# A minibinder against the iron-sulfur cluster carrier protein

A phenylalanine near the start of a helix marked the centre of the binding site on the target, the iron-sulfur cluster carrier protein. Around it lay a largely nonpolar surface bordered by loops. The binder was a helical miniprotein of 91 residues. All structures and outcomes here were computed, and none was confirmed by experiment.

Target sequence: MVNKGQIEEVLSKIVDPEIGLPITEMKLVDKIDINEKGEVSIEFHLTAPFCPPIFALHIAEEIKKNVSGIEGVKDVKVTLKGHYMAEAINKMVNKKK

Starting binder sequence: SEEERARALRENVALFIRLFLQIKGEVRRLLGDERRARRIMRELYDGTATSESMARAVRKAAREVGGDPRAVRLMNELMRTYNRVMRLLMQ

Predicted structure:
């Protein structure tokens, strides 16, 4: 069964392309929830509510992609909070491919 | 469709970030001045707020690198990709 440590390790490899630091080091990840079915929910924020949407979407997509790649993860929901385009970004990132 | 829009958006965001990082490498190499390179890249980052500010930031970055053909080509690609992303986001 996937655990929080595995998810945190994967998240620590995702870097902000402007700053070049891992999002975990920047303390952007707010909540990690895992159920027994392997469904993972991750909430995060960005350094400012007006962070450019293109970079915000990139980070959301990287979280989704990398956490989905962990063995035992069946589904990933990514929630950006506190951003002026959060609703649109969350809708796009959580859409099935 | 919504699925086609989502796929196109993912692809163009990925392309934008790749171009942004390629430009970062080129600017650092061409200028040899880390502080100046960081300022230029921050201005490009901030420029993404609107199409007008993006165009201004791209033009300024191109001047800063002396119109280097490879850097300018990447910057023009960045501008085009930016416009596609913003159009897809605003649909």
């Amino acid at each position: 069964m996937v655990n929080k440590g595995q998810i945190e390790e994967v998240l620590s490899k995702i870097v902000d392309p402007e700053i070049g630091l891992p999002i975990t080091e920047m303390k952007l990840v707010d909540k990690i929830d895992i159920n027994e079915k392997g469904e993972v929910s991750i909430e995060f924020h960005l350094t400012a509510p007006f962070c450019p949407p293109i970079f915000a979407l990139h980070i959301a997509e990287e979280i989704k992609k990398n956490v989905s790649g962990i063995e035992g993860v069946k589904d990933v929901k990514v929630t950006l909070k506190g951003h002026y385009m959060a609703e649109a970004i969350n809708k796009m990132v959580n859409k099935k491919k | 469709s919504e699925e086609e829009r989502a796929r196109a958006l993912r692809e163009n965001v990925a392309l934008f970030i790749r171009l942004f990082l390629q430009i970062k490498g080129e600017v650092r190499r061409l200028l040899g001045d880390e502080r100046r390179a960081r300022r230029i890249m921050r201005e490009l980052y901030d420029g993404t707020a609107t199409s007008e500010s993006m165009a201004r930031a791209v033009r300024k970055a191109a001047r800063e690198v002396g119109g280097d053909p490879r850097a300018v080509r990447l910057m023009n690609e960045l501008m085009r990709t930016y416009n596609r992303v913003m159009r897809l986001l605003m649909q």

In the starting complex, that phenylalanine, target F55, was surrounded by F16, I17 and F20 from binder helix 1 and by Y45 from binder helix 2. Helix 1 also ran past target I54, L57 and H58, while V85 on binder helix 4 touched I54. Each variant carried one replacement and was compared with the running best, which at first was the starting design.

## Along helix 1

F16M replaced a binder helix 1 ring that rested against target I54 and F55. Set against the running best, the variant was predicted to be far inferior in binding. It could not be placed on the target with confidence, so no contacts could be assigned to the methionine. Methionine is nonpolar but narrow and flexible, and it probably could not stand in for a broad, rigid ring at the centre of the site. F16 was kept.

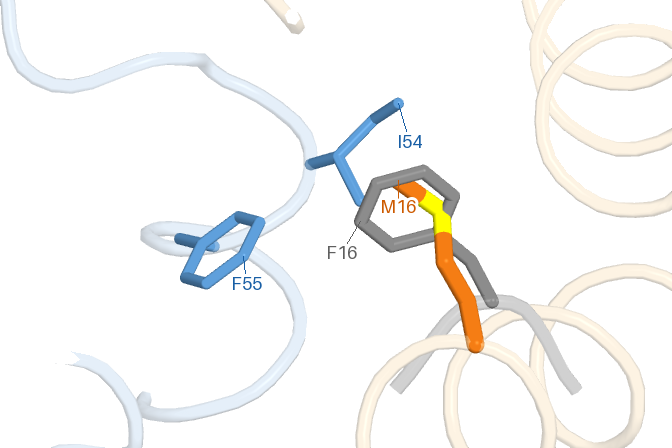
F16M beside target I54 and F55, with the old side chain in gray, the new one in orange and target residues in blue. Only one of the repeated predictions is pictured each time, with dashes for its possible hydrogen bonds; a bond that most other predictions lack is treated as absent in the text.

G25A added a methyl group at a helix 1 position that had no consistent contact with the target. In the prediction, the variant looked like neither a better nor a worse binder than the running best. The alanine did not engage the target either. Alanine generally suits a helix better than glycine does, but no benefit showed here, and G25 stayed.

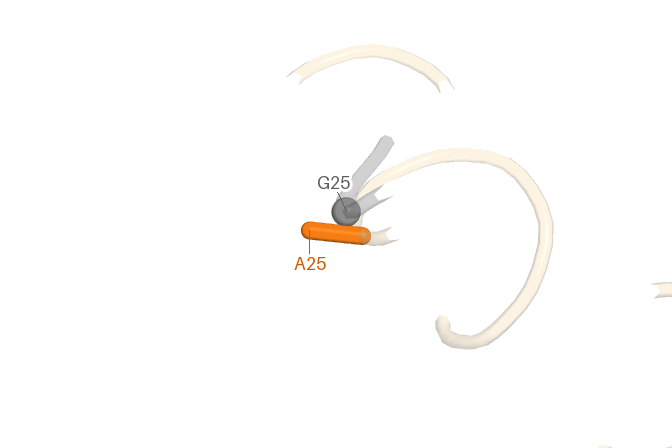
G25A, with no target residue near enough to be drawn.

Next came A8E, at another helix 1 position where the original residue made no lasting contact. Predicted binding held. The glutamate found no partner on the target, which probably explained why the added charge mattered so little. The replacement was not carried forward.

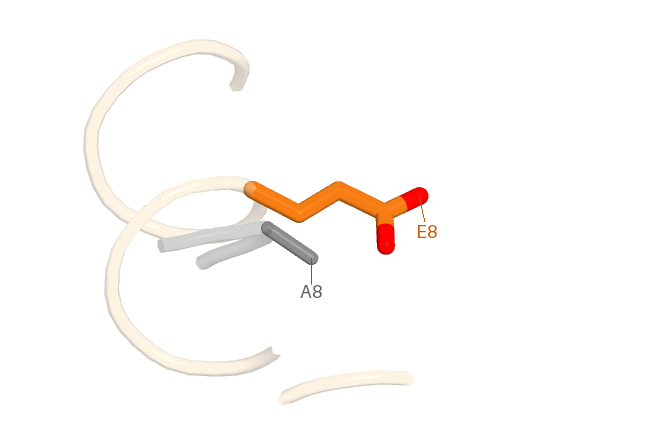
A8E, with no target residue within drawing distance.

G25P returned to the helix 1 glycine that lay clear of the target. On a quick pass, it seemed neutral for modelled binding. The proline likewise made no regular contact. Proline lacks the backbone hydrogen that helical bonding needs, so this result was weak assurance that the fold would tolerate it. The glycine remained.

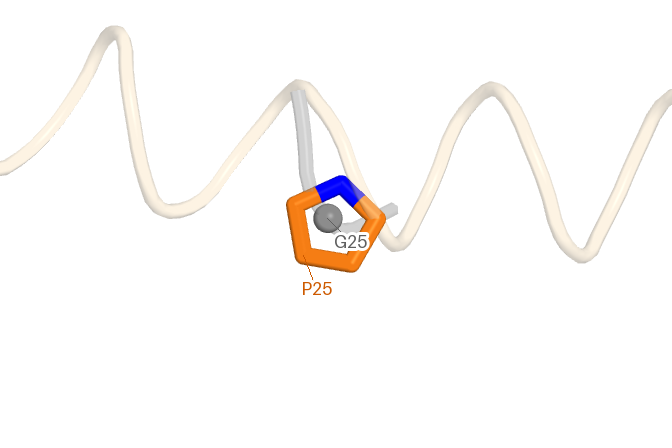
G25P, shown without target residues because none lay close enough.

L9F enlarged a helix 1 leucine that lay against target L57 and M92. With this replacement, predicted binding went down. The phenylalanine touched the same residues, so the contacts alone did not explain the loss. A flat, bulkier ring may have fitted the space less well than the branched leucine, which was retained.

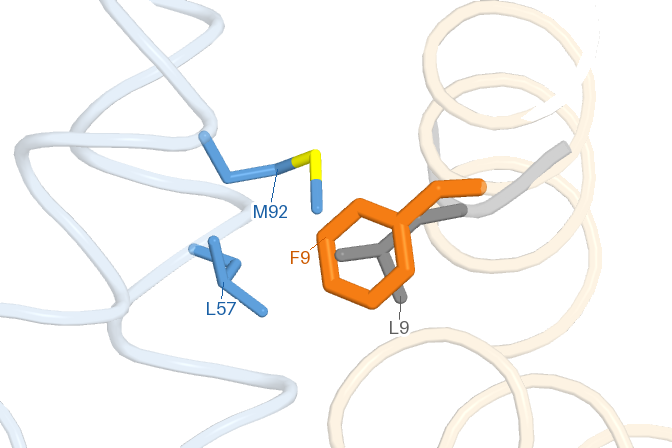
L9F next to target L57 and M92.

## Helices 2 and 4 at the flanks of the site

A49Q lengthened a helix 2 residue that had no stable contact with the target. Compared with the running best, the variant was computed to be superior in binding. The glutamine formed a hydrogen bond to the backbone of target F50 and leaned on P52, while neighbouring binder T48 gained contact with target F55. The longer side chain appeared to span a gap to this loop that alanine could not cross. A49Q became part of the running best.

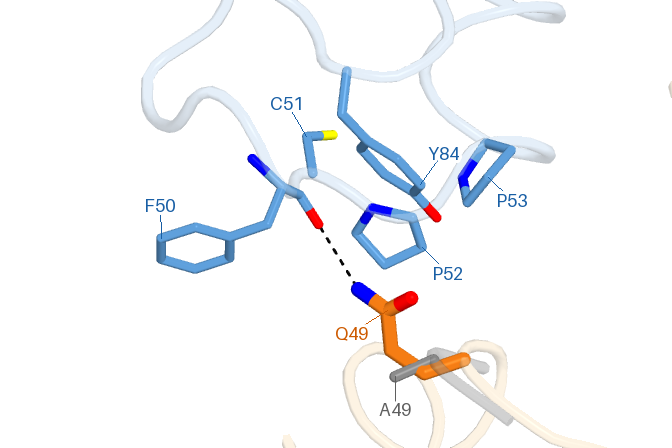
A49Q with target F50, C51, P52, P53 and Y84.

Y45K exchanged a helix 2 tyrosine that lay across target E18, P52 and F55. The modelled variant looked about as good a binder as the running best. The lysine kept those neighbours and added a salt bridge to E18. Binder F20 also reached E18 and binder K24 bonded to its backbone, but binder A6, V13 and T48 lost contact with target K95, L57 and F55, respectively. Gains and losses may have cancelled, and Y45 stayed.

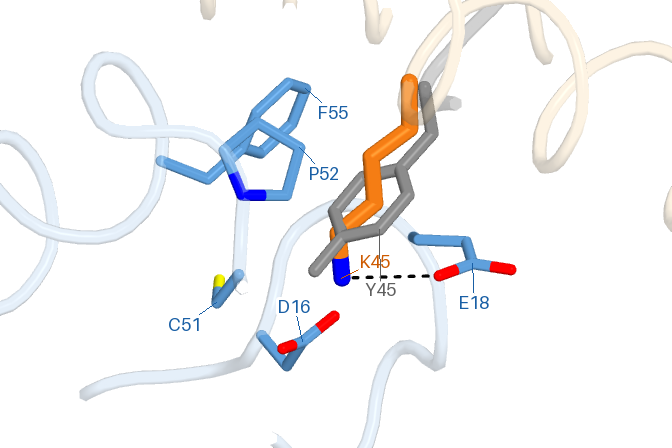
Y45K among target D16, E18, C51, P52 and F55.

The next replacement was L89F, on binder helix 4, where the leucine had no steady hold on the target. Predicted binding improved. The ring settled against target L57, M85, A88 and I89, although binder A6 lost contact with target K95. The larger side chain probably covered a hydrophobic patch that leucine could not reach well. The running best now carried A49Q+L89F.

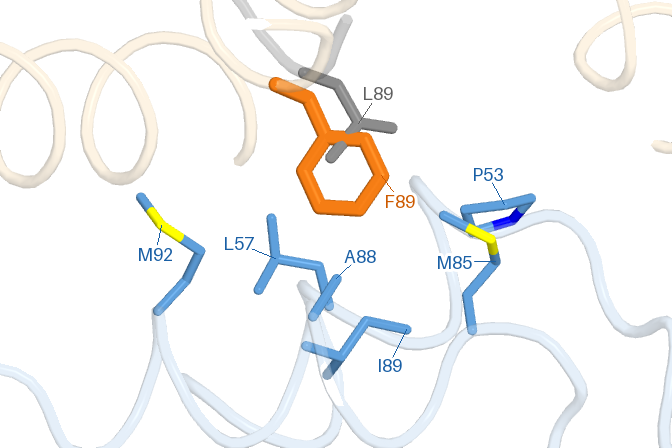
Binder L89F facing target P53, L57, M85, A88, I89 and M92.

Y45K was then made in this new background, where the tyrosine still touched target E18, P52 and F55. It again seemed binding-neutral in the prediction. The lysine retained those contacts and formed the salt bridge to E18. Binder K24 bonded to the E18 backbone, and binder F20 and Y82 reached target P17 and I54, respectively. However, binder V13 left target L57, and binder T48 left target I54 and F55. The charge pair apparently offered no net advantage over the ring, so Y45 was kept.

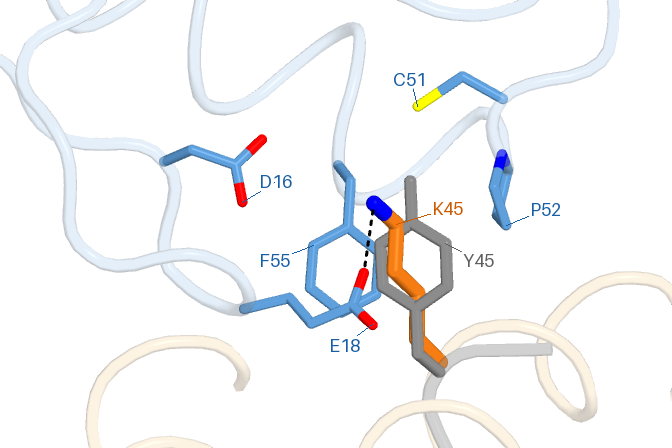
Y45K in a close-up with target D16, E18, C51, P52 and F55.

Q49N shortened the helix 2 glutamine, which by then touched target P52 and made hydrogen bonds to target Y84 and the F50 backbone. With the side chain one carbon shorter, expected binding fell. The asparagine only grazed F50, P52, P53 and Y84. Binder F20 gained target P17, but the salt bridge from binder E2 to target K95 disappeared, as did contacts from binder V13 and F89 to target L57 and A88, respectively. Since the amide group was unchanged, insufficient reach was the likely cause. Q49 stayed.

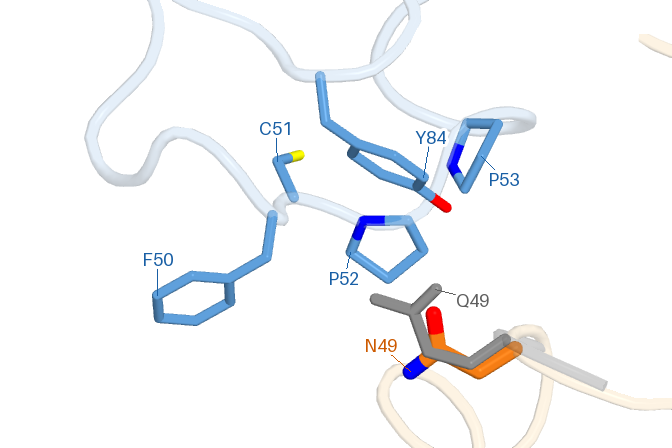
Q49N near target F50, C51, P52, P53 and Y84.

## Helices 1 and 2 and the target's proline loops

K24R altered a helix 1 lysine that donated a hydrogen bond to the backbone of target P17. Set beside the running best, the variant was indistinguishable in predicted binding. The arginine made the same bond. Farther away, binder E2 touched target K95, and binder R5 and F89 touched target M92. Either long, basic side chain seemed able to serve this backbone site, and K24 was left in place.

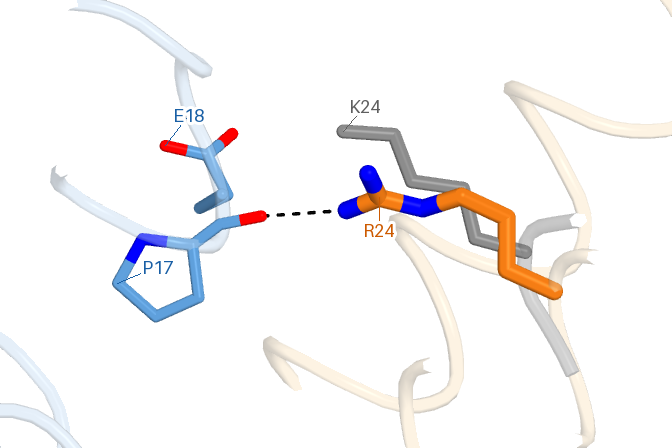
K24R alongside target P17 and E18.

T48A trimmed a helix 2 threonine that sat against target I54 and F55. As modelled, the variant looked like a better binder than the running best. The alanine touched target P52 and F55, while binder F20 gained target P17 and E18, and binder Y82 gained target I54. Removing a branched, partly polar side chain may have let the surfaces fit together more closely, and alanine's preference for helices may also have helped. The running best became T48A+A49Q+L89F.

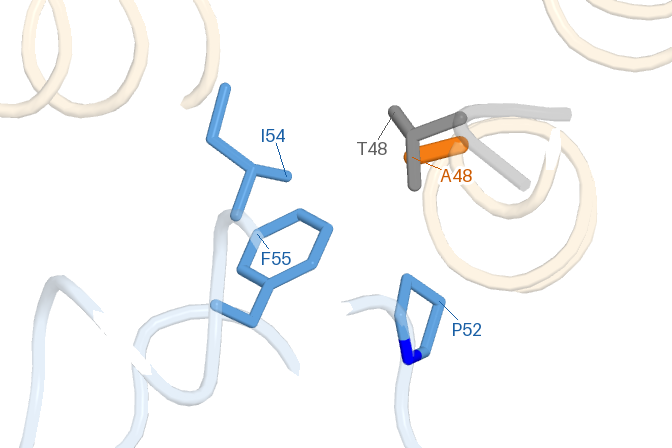
T48A with target P52, I54 and F55.

L21F followed, at a helix 1 leucine whose partner was target P17. Computed binding held level. The phenylalanine also met P17, but binder I17 and F20 lost their contacts with that proline, and F20 lost target E18 as well. The larger ring may simply have taken over surface from its neighbours. It was not adopted.

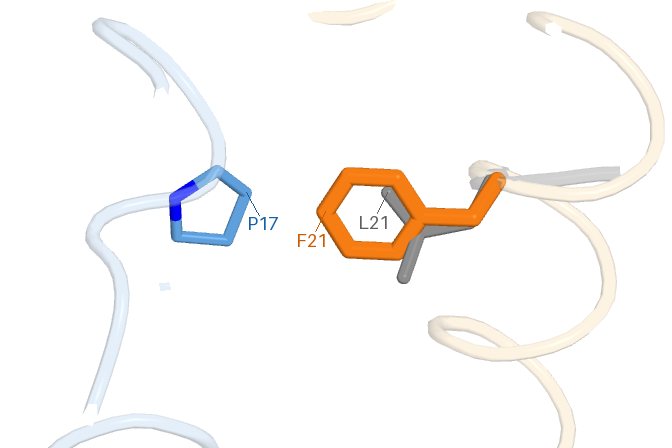
L21F beside target P17.

L31F changed a leucine late in helix 1 that had no persistent contact with the target. A quick look at the prediction suggested no effect on binding. The phenylalanine also stayed off the interface, where its extra bulk presumably had no target surface to cover. L31 was retained.

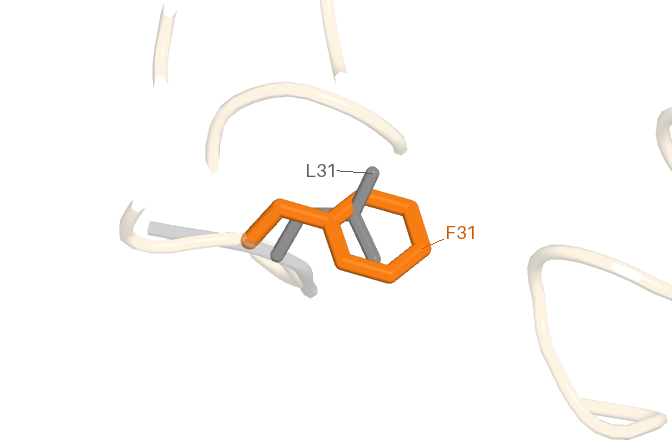
L31F, with no target residue close enough to appear.

Q49M removed the helix 2 amide that bonded to target Y84 and the backbone of target F50. With methionine there, predicted binding stayed put. The new side chain lay against P52 and Y84 without those hydrogen bonds, and binder F20 lost target E18. Together with the poorer results for alanine and asparagine, this suggested that length mattered most, with nonpolar contact able to substitute for hydrogen bonding. Q49 remained in the running best.

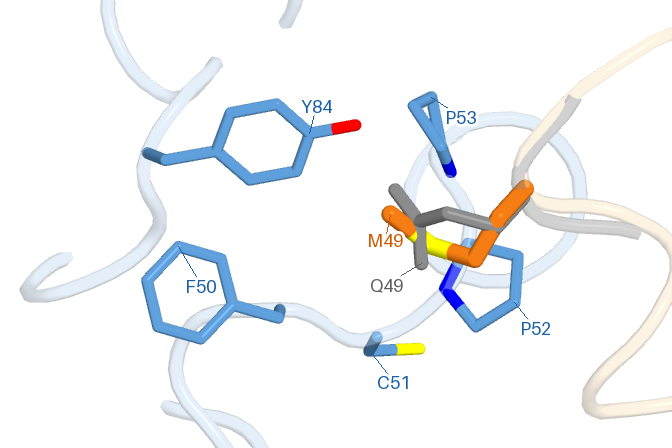
Q49M amid target F50, C51, P52, P53 and Y84.

## Around the target's last helix and tail

F89L restored leucine on binder helix 4, removing the ring that touched target L57, M85, A88 and I89. Against the running best, its predicted binding was inferior. The leucine reached only M85. Binder F20 and Y82 lost target E18 and I54, respectively, although binder E2 gained target K95 and binder V13 gained I54. The reversal supported the inference that this patch needed the larger side chain, and F89 was kept.

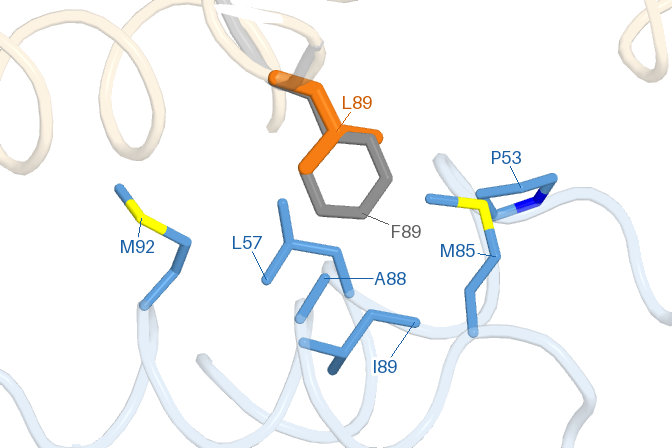
Binder F89L opposite target P53, L57, M85, A88, I89 and M92.

R10L replaced a helix 1 arginine that touched both the negatively charged E61 and the positively charged K97 of the target. The variant looked like a stronger binder than the running best in the prediction. The leucine kept both contacts and added target V93. Binder E2 and A6 also reached target K95, and binder V13 reached target I54. Relief of repulsion between the arginine and K97 was a plausible reason. R10L was carried forward.

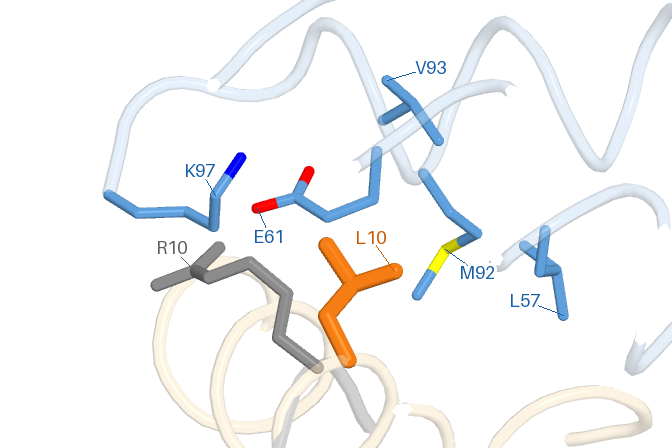
R10L among target L57, E61, M92, V93 and K97.

L10Y put an aromatic ring in place of that leucine, which lay against target E61, V93 and K97. Modelled binding was essentially unchanged. The tyrosine touched E61 and K97 but not V93. Binder V13 lost target I54, and binder R42 lost its salt bridge to target E18. Because both uncharged residues fared alike, removing the positive charge probably mattered more than touching V93. L10 stayed.

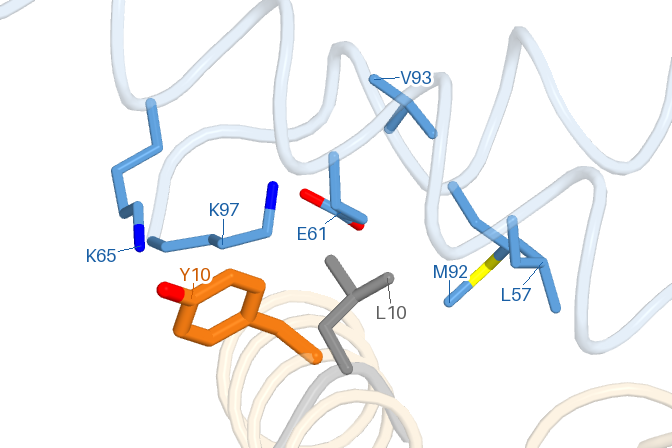
L10Y with target L57, E61, K65, M92, V93 and K97.

## The interface as a whole

The best design overall carried R10L+T48A+A49Q+L89F. It was predicted to bind far better than the starting design, and its interface was modelled with confidence.

Final binder sequence: SEEERARALLENVALFIRLFLQIKGEVRRLLGDERRARRIMRELYDGAQTSESMARAVRKAAREVGGDPRAVRLMNELMRTYNRVMRLFMQ

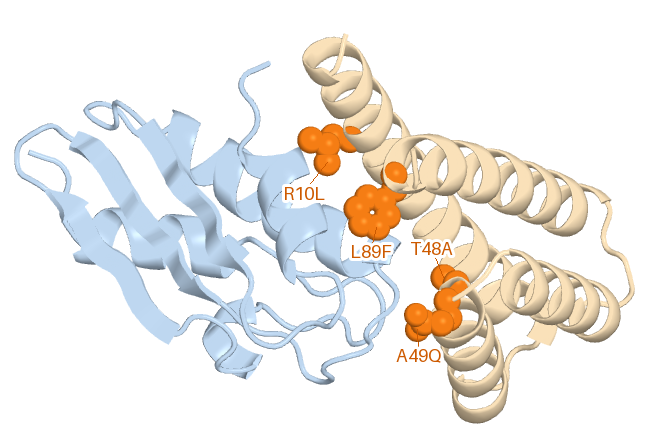
The whole final complex, with the target in pale blue, the binder in pale orange and the side chains that differ from the start as orange spheres.

The predictions favored a nonpolar face on binder helix 1, where L9, V13, F16, I17, F20 and L21 together covered target P17, I54, F55, L57, H58 and M92. Within that face they preferred phenylalanine at position 16 and leucine at 9. Around it, they favored an uncharged residue at binder position 10 beside target K97, a small one at 48 against target P52 and F55, and an aromatic ring at 89 on the patch around target M85 and I89. Binder position 49 called for enough length to reach the target loop holding F50 and P52, which glutamine and methionine both supplied.

The choices to avoid, by the same predictions, were methionine at binder position 16 above all, then phenylalanine at 9, arginine at 10, threonine at 48, a short side chain at 49 and leucine at 89. Positions 21, 24 and 45 accepted the alternatives tried without benefit, even when a salt bridge was added, and replacements off the interface at 8, 25 and 31 made no clear difference. Overall, the predictions favored side chains sized to the local space, with no positive charge placed against target K97.